# Editing a nanobody against a Microbispora STAS domain-containing protein

Target sequence: MRIQITSAEPALTVALGGDLDRAGVPEFRAFLSRTLAAHPPGPVRVDLSEVGFMDCAGSRSLLWADARVREWGGTATFARPSPPVLRLLRLLGLDRTLLLCGGDVATPTPVPTAVPTTGPAAAGREVRPGRD

Starting nanobody, numbered sequentially rather than by an antibody scheme: EVQLVESGGGQVETGGSLRLSCQASGSTSDILNLAWFRQRPGKEREFVATIYIVLDYITYGSSVKGRFTISRDNAKSTVYLQMNSLKPEDTAVYYCYAKAGNRESWGQGTQVTVSS

Co-folded model of the target and the binder:
């Protein structure tokens, strides 16, 4: 299904639908760039609730969008990924990098968040991995 | 679990270069992300660079993009940070980071000091 993109104000929400894949990524990138250029820096919500399919190119585009919003001066959240999209993001290791929200998303630990400074790696070496 | 040991830190003049290394050991086959963070004096820890292994994709913090390069050697389970065109603002403790499954591991850190 061809990608569908809309936006809403006053908090910028960019809603994606259909397929976020190699064919759809250029349109998403162009749309986001134009949208950011037209607004003062601030929070951006990328709504994934209507994305039915996403591949590796789509996943890379979310990392690109996160970086682009930061360079513009804002903060991106990636909202309501469907269960299959969320599973893909977790398998790719993006679930701790991107600020995810909505659906069955656990609270993320964003890459720039506080590092556990009270538990050096040596102190944690004896902790055995839990079952899960 | 994954253990991380950094090396390669030191003192260098403005405009100089350093290469940091991070040796990973233990259950390294499960690693999804390898990254570098730093903590500058009086600042919170900040993102420097990440390799997303499965996605085969690299991201950089805006302040280091174009000057720093992250890479890895799979055979040696080692991640590197090549730091060029160093500035006094790059003075920090640099930490290696790995995400394996749901678990995060951090190194002890290595000091980088860039003098004027």

Every structure here is predicted, and every binding outcome is computed from those predictions rather than measured.

## Design 1: Val54Gly

Val54Gly ranks worse than the starting nanobody. In the binder's CDR2 loop, Val54 rests against target Leu92, whereas the glycine variant has no reliable bound pose. Glycine removes the side chain and frees the backbone, so it may loosen a loop that needs to hold its shape.

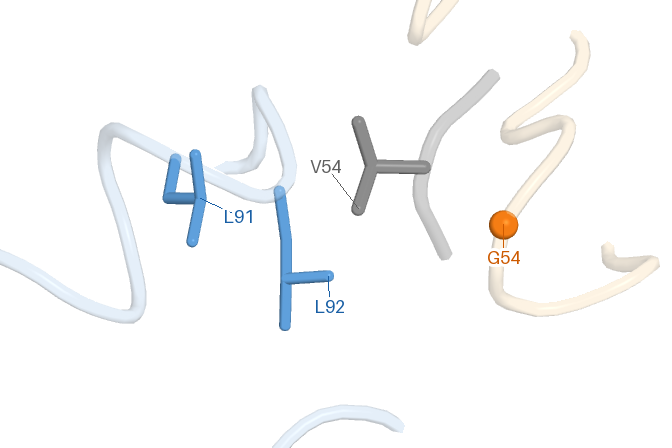
Val54Gly beside target Leu91 and Leu92, with the old side chain in gray, the new residue in orange and target residues in blue. These views use one predicted model apiece and draw its polar contacts as dashes; some don't hold up in repeat predictions, and the text doesn't count them.

## Design 2: Tyr52Glu

Predicted affinity falls with Tyr52Glu. The CDR2 tyrosine lies against target Leu63, Leu94 and Thr97 and hydrogen-bonds to Thr97. The variant cannot be placed with confidence, plausibly because a charged carboxylate is costly to bury among leucines and covers less surface than a ring.

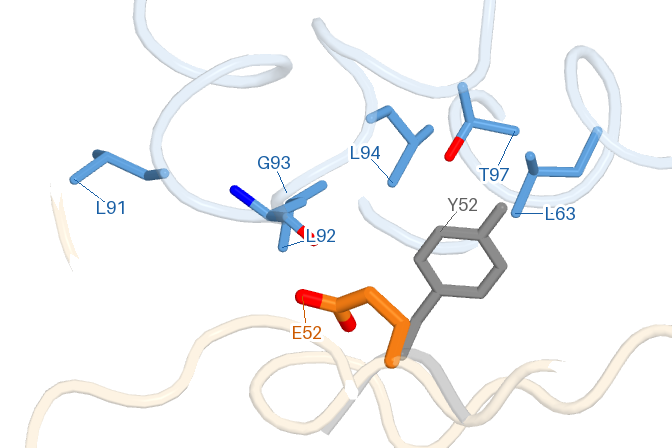
Tyr52Glu laid onto the earlier pose, near target Leu63, Leu94 and Thr97.

## Design 3: Asn33Leu

Asn33Leu, in CDR1, also ranks worse. The asparagine touches target Gly93 and hydrogen-bonds to its backbone. A leucine side chain cannot make that bond and may fit poorly here, although the variant's pose is too uncertain to confirm either explanation.

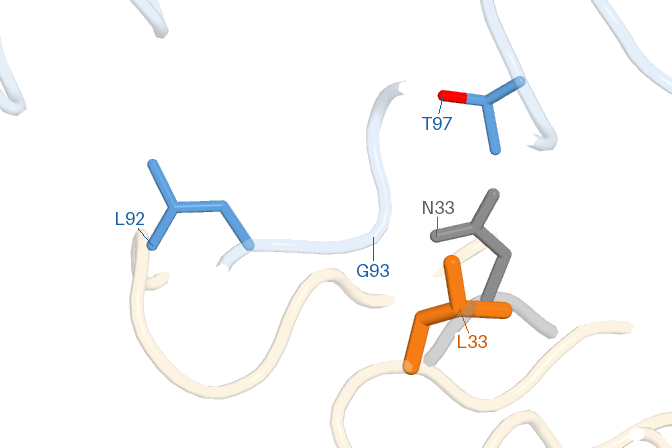
Asn33Leu near target Leu92, Gly93 and Thr97.

## Design 4: Leu55Tyr

With Leu55Tyr, predicted affinity falls, and the starting nanobody remains the current lead. Its CDR2 Leu55 nestles among target Cys56, Ser59, Arg60, Leu92 and Leu94, with a backbone hydrogen bond to Arg60. No convincing pose emerges with tyrosine, whose long, rigid side chain may be too large for this niche.

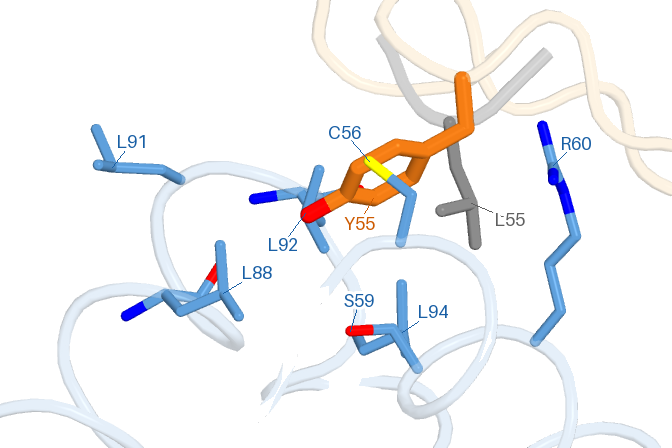
Leu55Tyr overlaid on the earlier pose, among target Cys56, Ser59, Arg60, Leu92 and Leu94.

## Design 5: Val54Ala

Val54Ala ranks better and becomes the current lead. Alanine only grazes target Leu92, where valine sits against it, but the pose shifts and binder framework residue Trp106 gains contact with target Pro112. Since glycine ranks worse here, smaller size alone is not the explanation. Alanine may give the binder room to settle while keeping the backbone more restrained than glycine does.

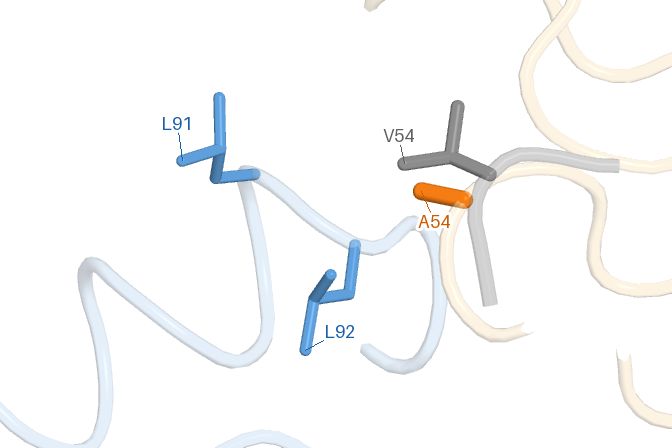
Val54Ala beside target Leu91 and Leu92.

## Design 6: Asn33Leu

Repeated on the Val54Ala background, Asn33Leu ranks far worse. The current lead still has the hydrogen bond from its Asn33 to the backbone of target Gly93, and leucine again leaves the binding mode unresolved. The shifted pose evidently does not make this hydrophobic replacement acceptable.

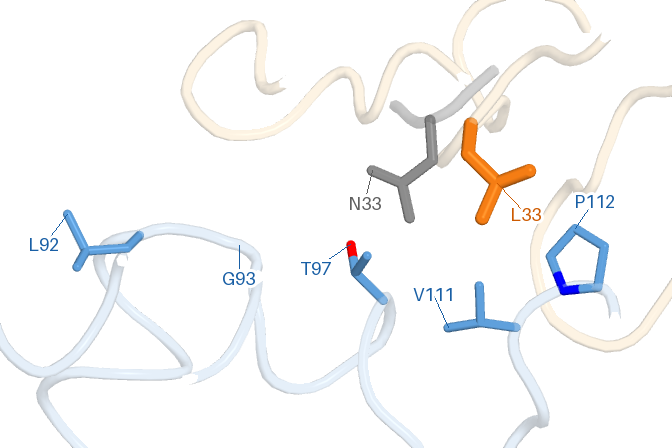
Asn33Leu with target Gly93, Thr97, Val111 and Pro112.

## Design 7: Lys99Asn

Predicted affinity rises with Lys99Asn, making Val54Ala + Lys99Asn the current lead. The CDR3 lysine contacts target Gly93 and Arg96 and forms a salt bridge with Asp95. Asparagine gives up the bridge and only brushes the other two residues.

As the pose shifts, binder Gly101 gains a backbone hydrogen bond to target Arg96, and binder Glu104 settles against the same arginine. Meanwhile, binder Asn33 loses its contact and hydrogen bond with target Gly93. Removing a long, positive side chain may let CDR3 gather around the positive arginine, outweighing these losses.

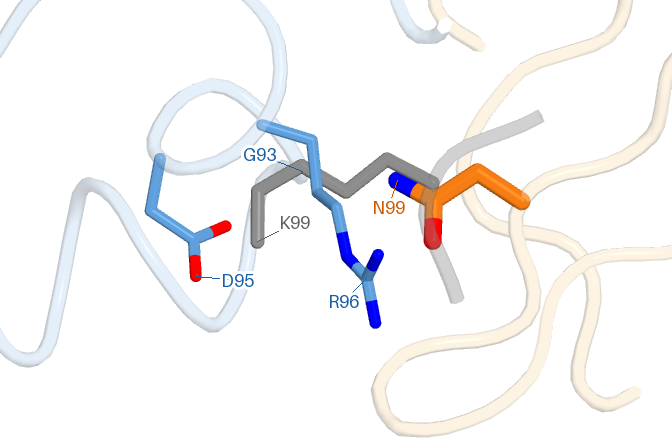
Lys99Asn near target Gly93, Asp95 and Arg96.

## Design 8: Tyr52Leu

Tyr52Leu ranks far below the current lead. Tyrosine spans target Leu63, Leu94 and Thr97, while the leucine variant yields no dependable pose. Hydrophobicity alone seems insufficient, perhaps because a branched side chain lacks the reach and flat face of an aromatic ring.

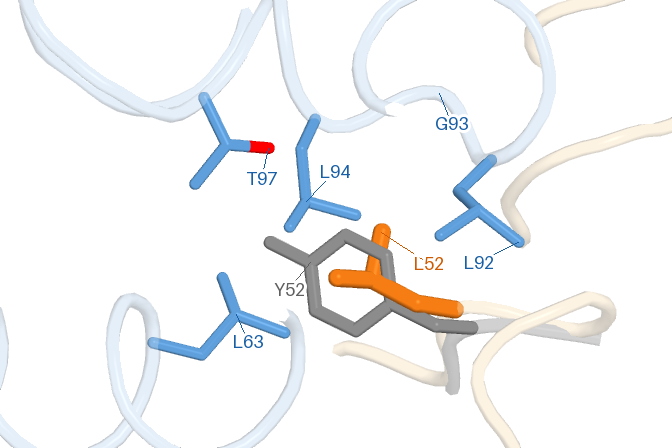
Tyr52Leu laid onto the earlier pose, facing target Leu63, Leu94 and Thr97.

## Design 9: Leu32Gln

Predicted affinity falls sharply with Leu32Gln. This CDR1 leucine lies against target Gly93, and with glutamine the complex becomes uncertain. Glycine lets a partner approach the backbone closely, and a nonpolar side chain may cover that spot better than an amide that needs hydrogen-bond partners.

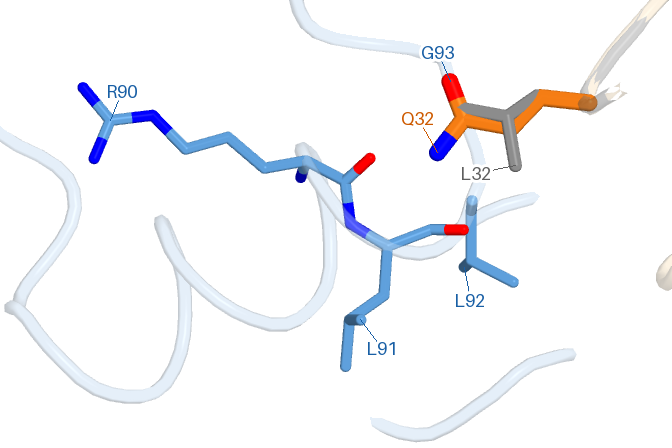
Leu32Gln overlaid on the earlier pose, beside target Arg90, Leu91, Leu92 and Gly93.

## Design 10: Tyr57Leu

Tyr57Leu ranks worse. The CDR2 tyrosine leans on target Arg60 and Leu63, which leucine scarcely reaches. In the shifted pose, binder Asn33 regains its hydrogen bond to the backbone of target Gly93. However, binder Leu55 loses contact with target Ser59, and the salt bridge from binder Lys65 to target Glu71 breaks. The tyrosine may therefore help to position contacts beyond its own.

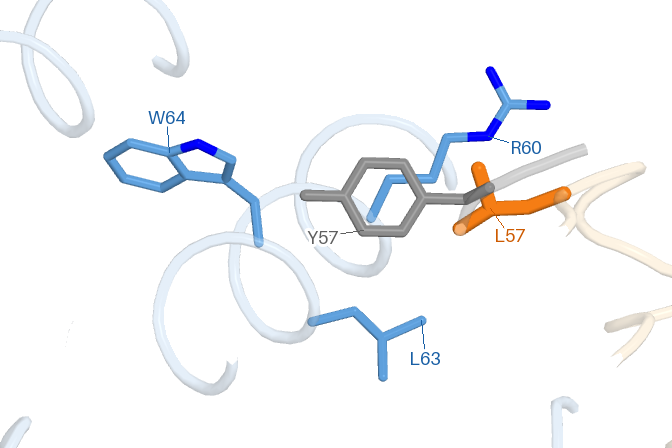
Tyr57Leu near target Arg60, Leu63 and Trp64.

## Design 11: Tyr57Phe

Tyr57Phe brings a large fall in predicted affinity. Phenylalanine keeps the ring that meets target Arg60 and Leu63, yet the variant has no trustworthy pose. The hydroxyl appears to matter, but the contacts do not explain why, as they include no hydrogen bond from it.

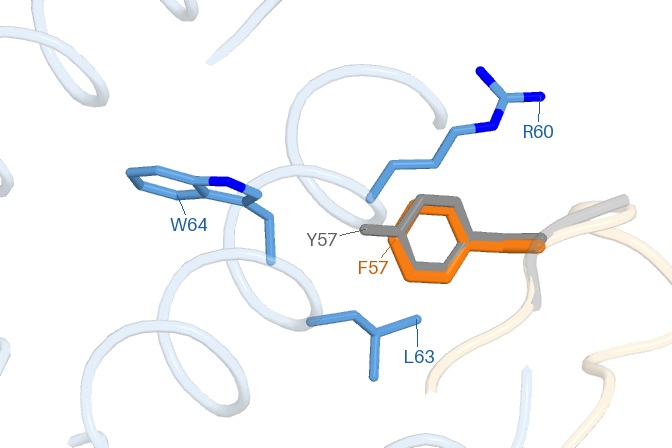
Tyr57Phe beside target Arg60, Leu63 and Trp64.

## Design 12: Leu55Gln

The Leu55Gln design ranks far worse. Leucine's close fit between target Cys56, Ser59, Arg60, Leu92 and Leu94 gives way to an uncertain placement. A polar amide would probably have to shed water here without finding enough hydrogen bonds in return.

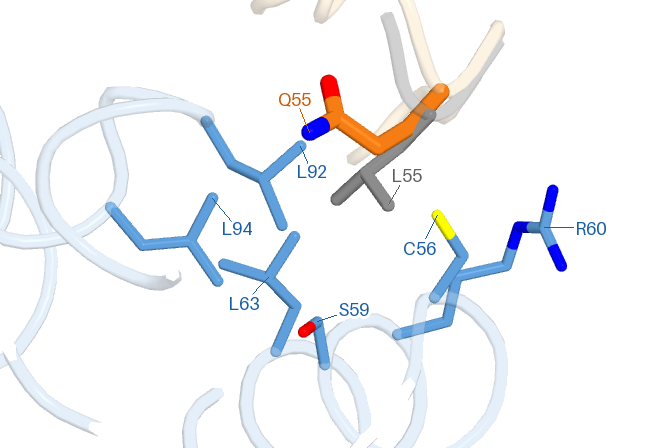
Leu55Gln laid onto the earlier pose, among target Cys56, Ser59, Arg60, Leu92 and Leu94.

## Design 13: Tyr57Trp

With Tyr57Trp, predicted affinity falls steeply. No credible pose replaces the one in which tyrosine meets target Arg60 and Leu63, and the bulkier indole may simply not fit. Together with the leucine and phenylalanine results, this suggests that both the shape and the polar tip of tyrosine count.

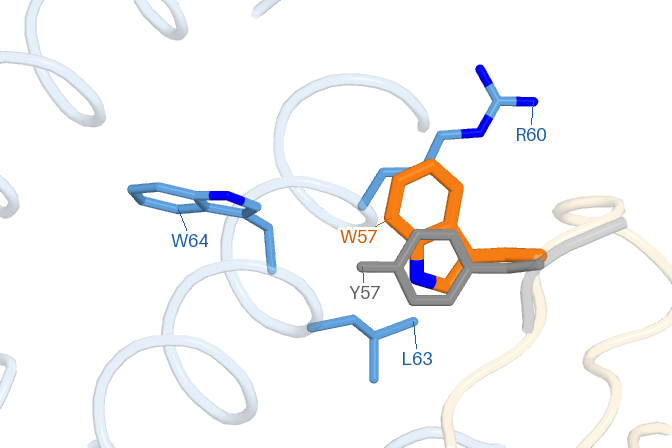
Tyr57Trp with target Arg60, Leu63 and Trp64.

## Design 14: Leu55Asn

Leu55Asn ranks far worse than the current lead. Asparagine is close to leucine in size, but it cannot be confidently seated in the niche lined by target Cys56, Leu92 and Leu94. As with glutamine, polarity is the likely problem, while the tyrosine result suggests a size limit as well.

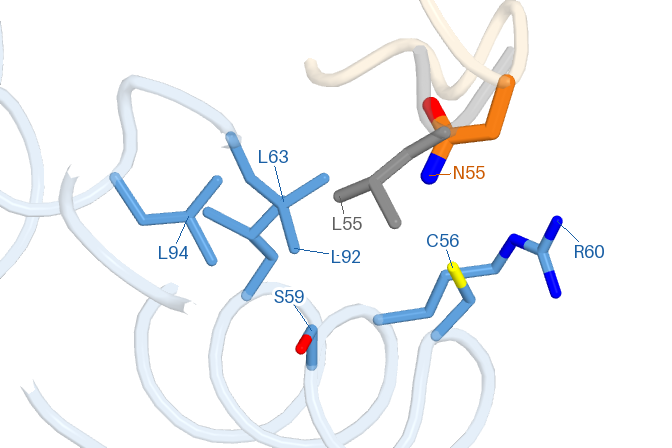
Leu55Asn overlaid on the earlier pose, near target Cys56, Ser59, Arg60, Leu92 and Leu94.

## Design 15: Tyr52Phe

Tyr52Phe ranks better and is carried forward. The pose shifts, and the ring keeps its contacts with target Leu63, Leu94 and Thr97 while the hydrogen bond to Thr97 disappears. Given the glutamate and leucine results, the aromatic ring seems to be what this patch needs. The hydroxyl may cost more to remove from water than its bond repays.

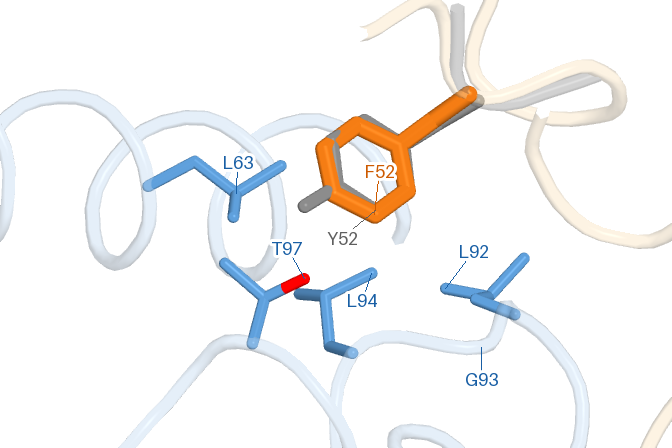
Tyr52Phe against target Leu63, Leu94 and Thr97.

## Tyr52Phe + Val54Ala + Lys99Asn

The best design overall carries these three edits. It ranks far better than the starting nanobody, and its interface is predicted with moderate confidence.

Final sequence: EVQLVESGGGQVETGGSLRLSCQASGSTSDILNLAWFRQRPGKEREFVATIFIALDYITYGSSVKGRFTISRDNAKSTVYLQMNSLKPEDTAVYYCYANAGNRESWGQGTQVTVSS

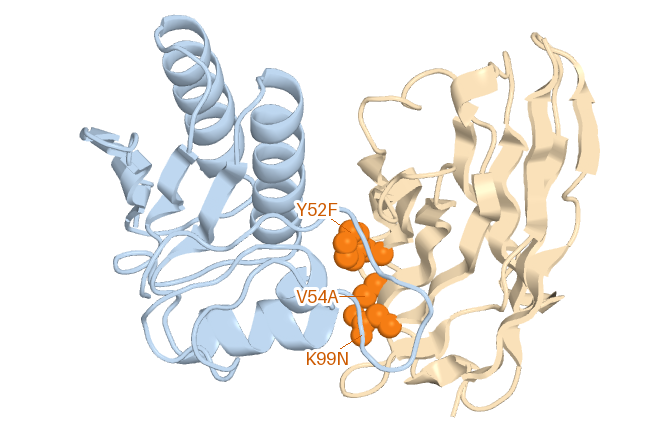
The whole final complex, with the target in pale blue, the binder in pale orange and the side chains of Tyr52Phe + Val54Ala + Lys99Asn as orange spheres.

## What this target wants from a binder

The predictions favor a binder whose CDR2 covers the target's leucine-rich surface. Position 52 prefers an aromatic ring, with phenylalanine the best tried, against target Leu63, Leu94 and Thr97. Position 55 prefers leucine in the niche around target Cys56, Leu92 and Leu94, and position 57 prefers tyrosine against target Arg60 and Leu63. At position 54, alanine is favored over both valine and glycine.

In CDR3, the predictions favor neutral asparagine over lysine at position 99. In the final model, target Arg96 makes hydrogen bonds with binder Asn99 and the Gly101 backbone, and a salt bridge with binder Glu104. Elsewhere, binder Leu32 covers target Gly93. Framework residues Lys65 and Trp106 meet target Glu71 and Pro116 respectively, although no edit tests them.

The predictions argue against glutamate or leucine at binder position 52, polar or bulky residues at 55, and leucine or another aromatic residue at 57. They also disfavor glutamine at 32 and, at least before the CDR3 edit, leucine at 33. Even a conservative edit depends on its surroundings: removing a tyrosine hydroxyl raises predicted affinity at position 52 and sharply lowers it at 57.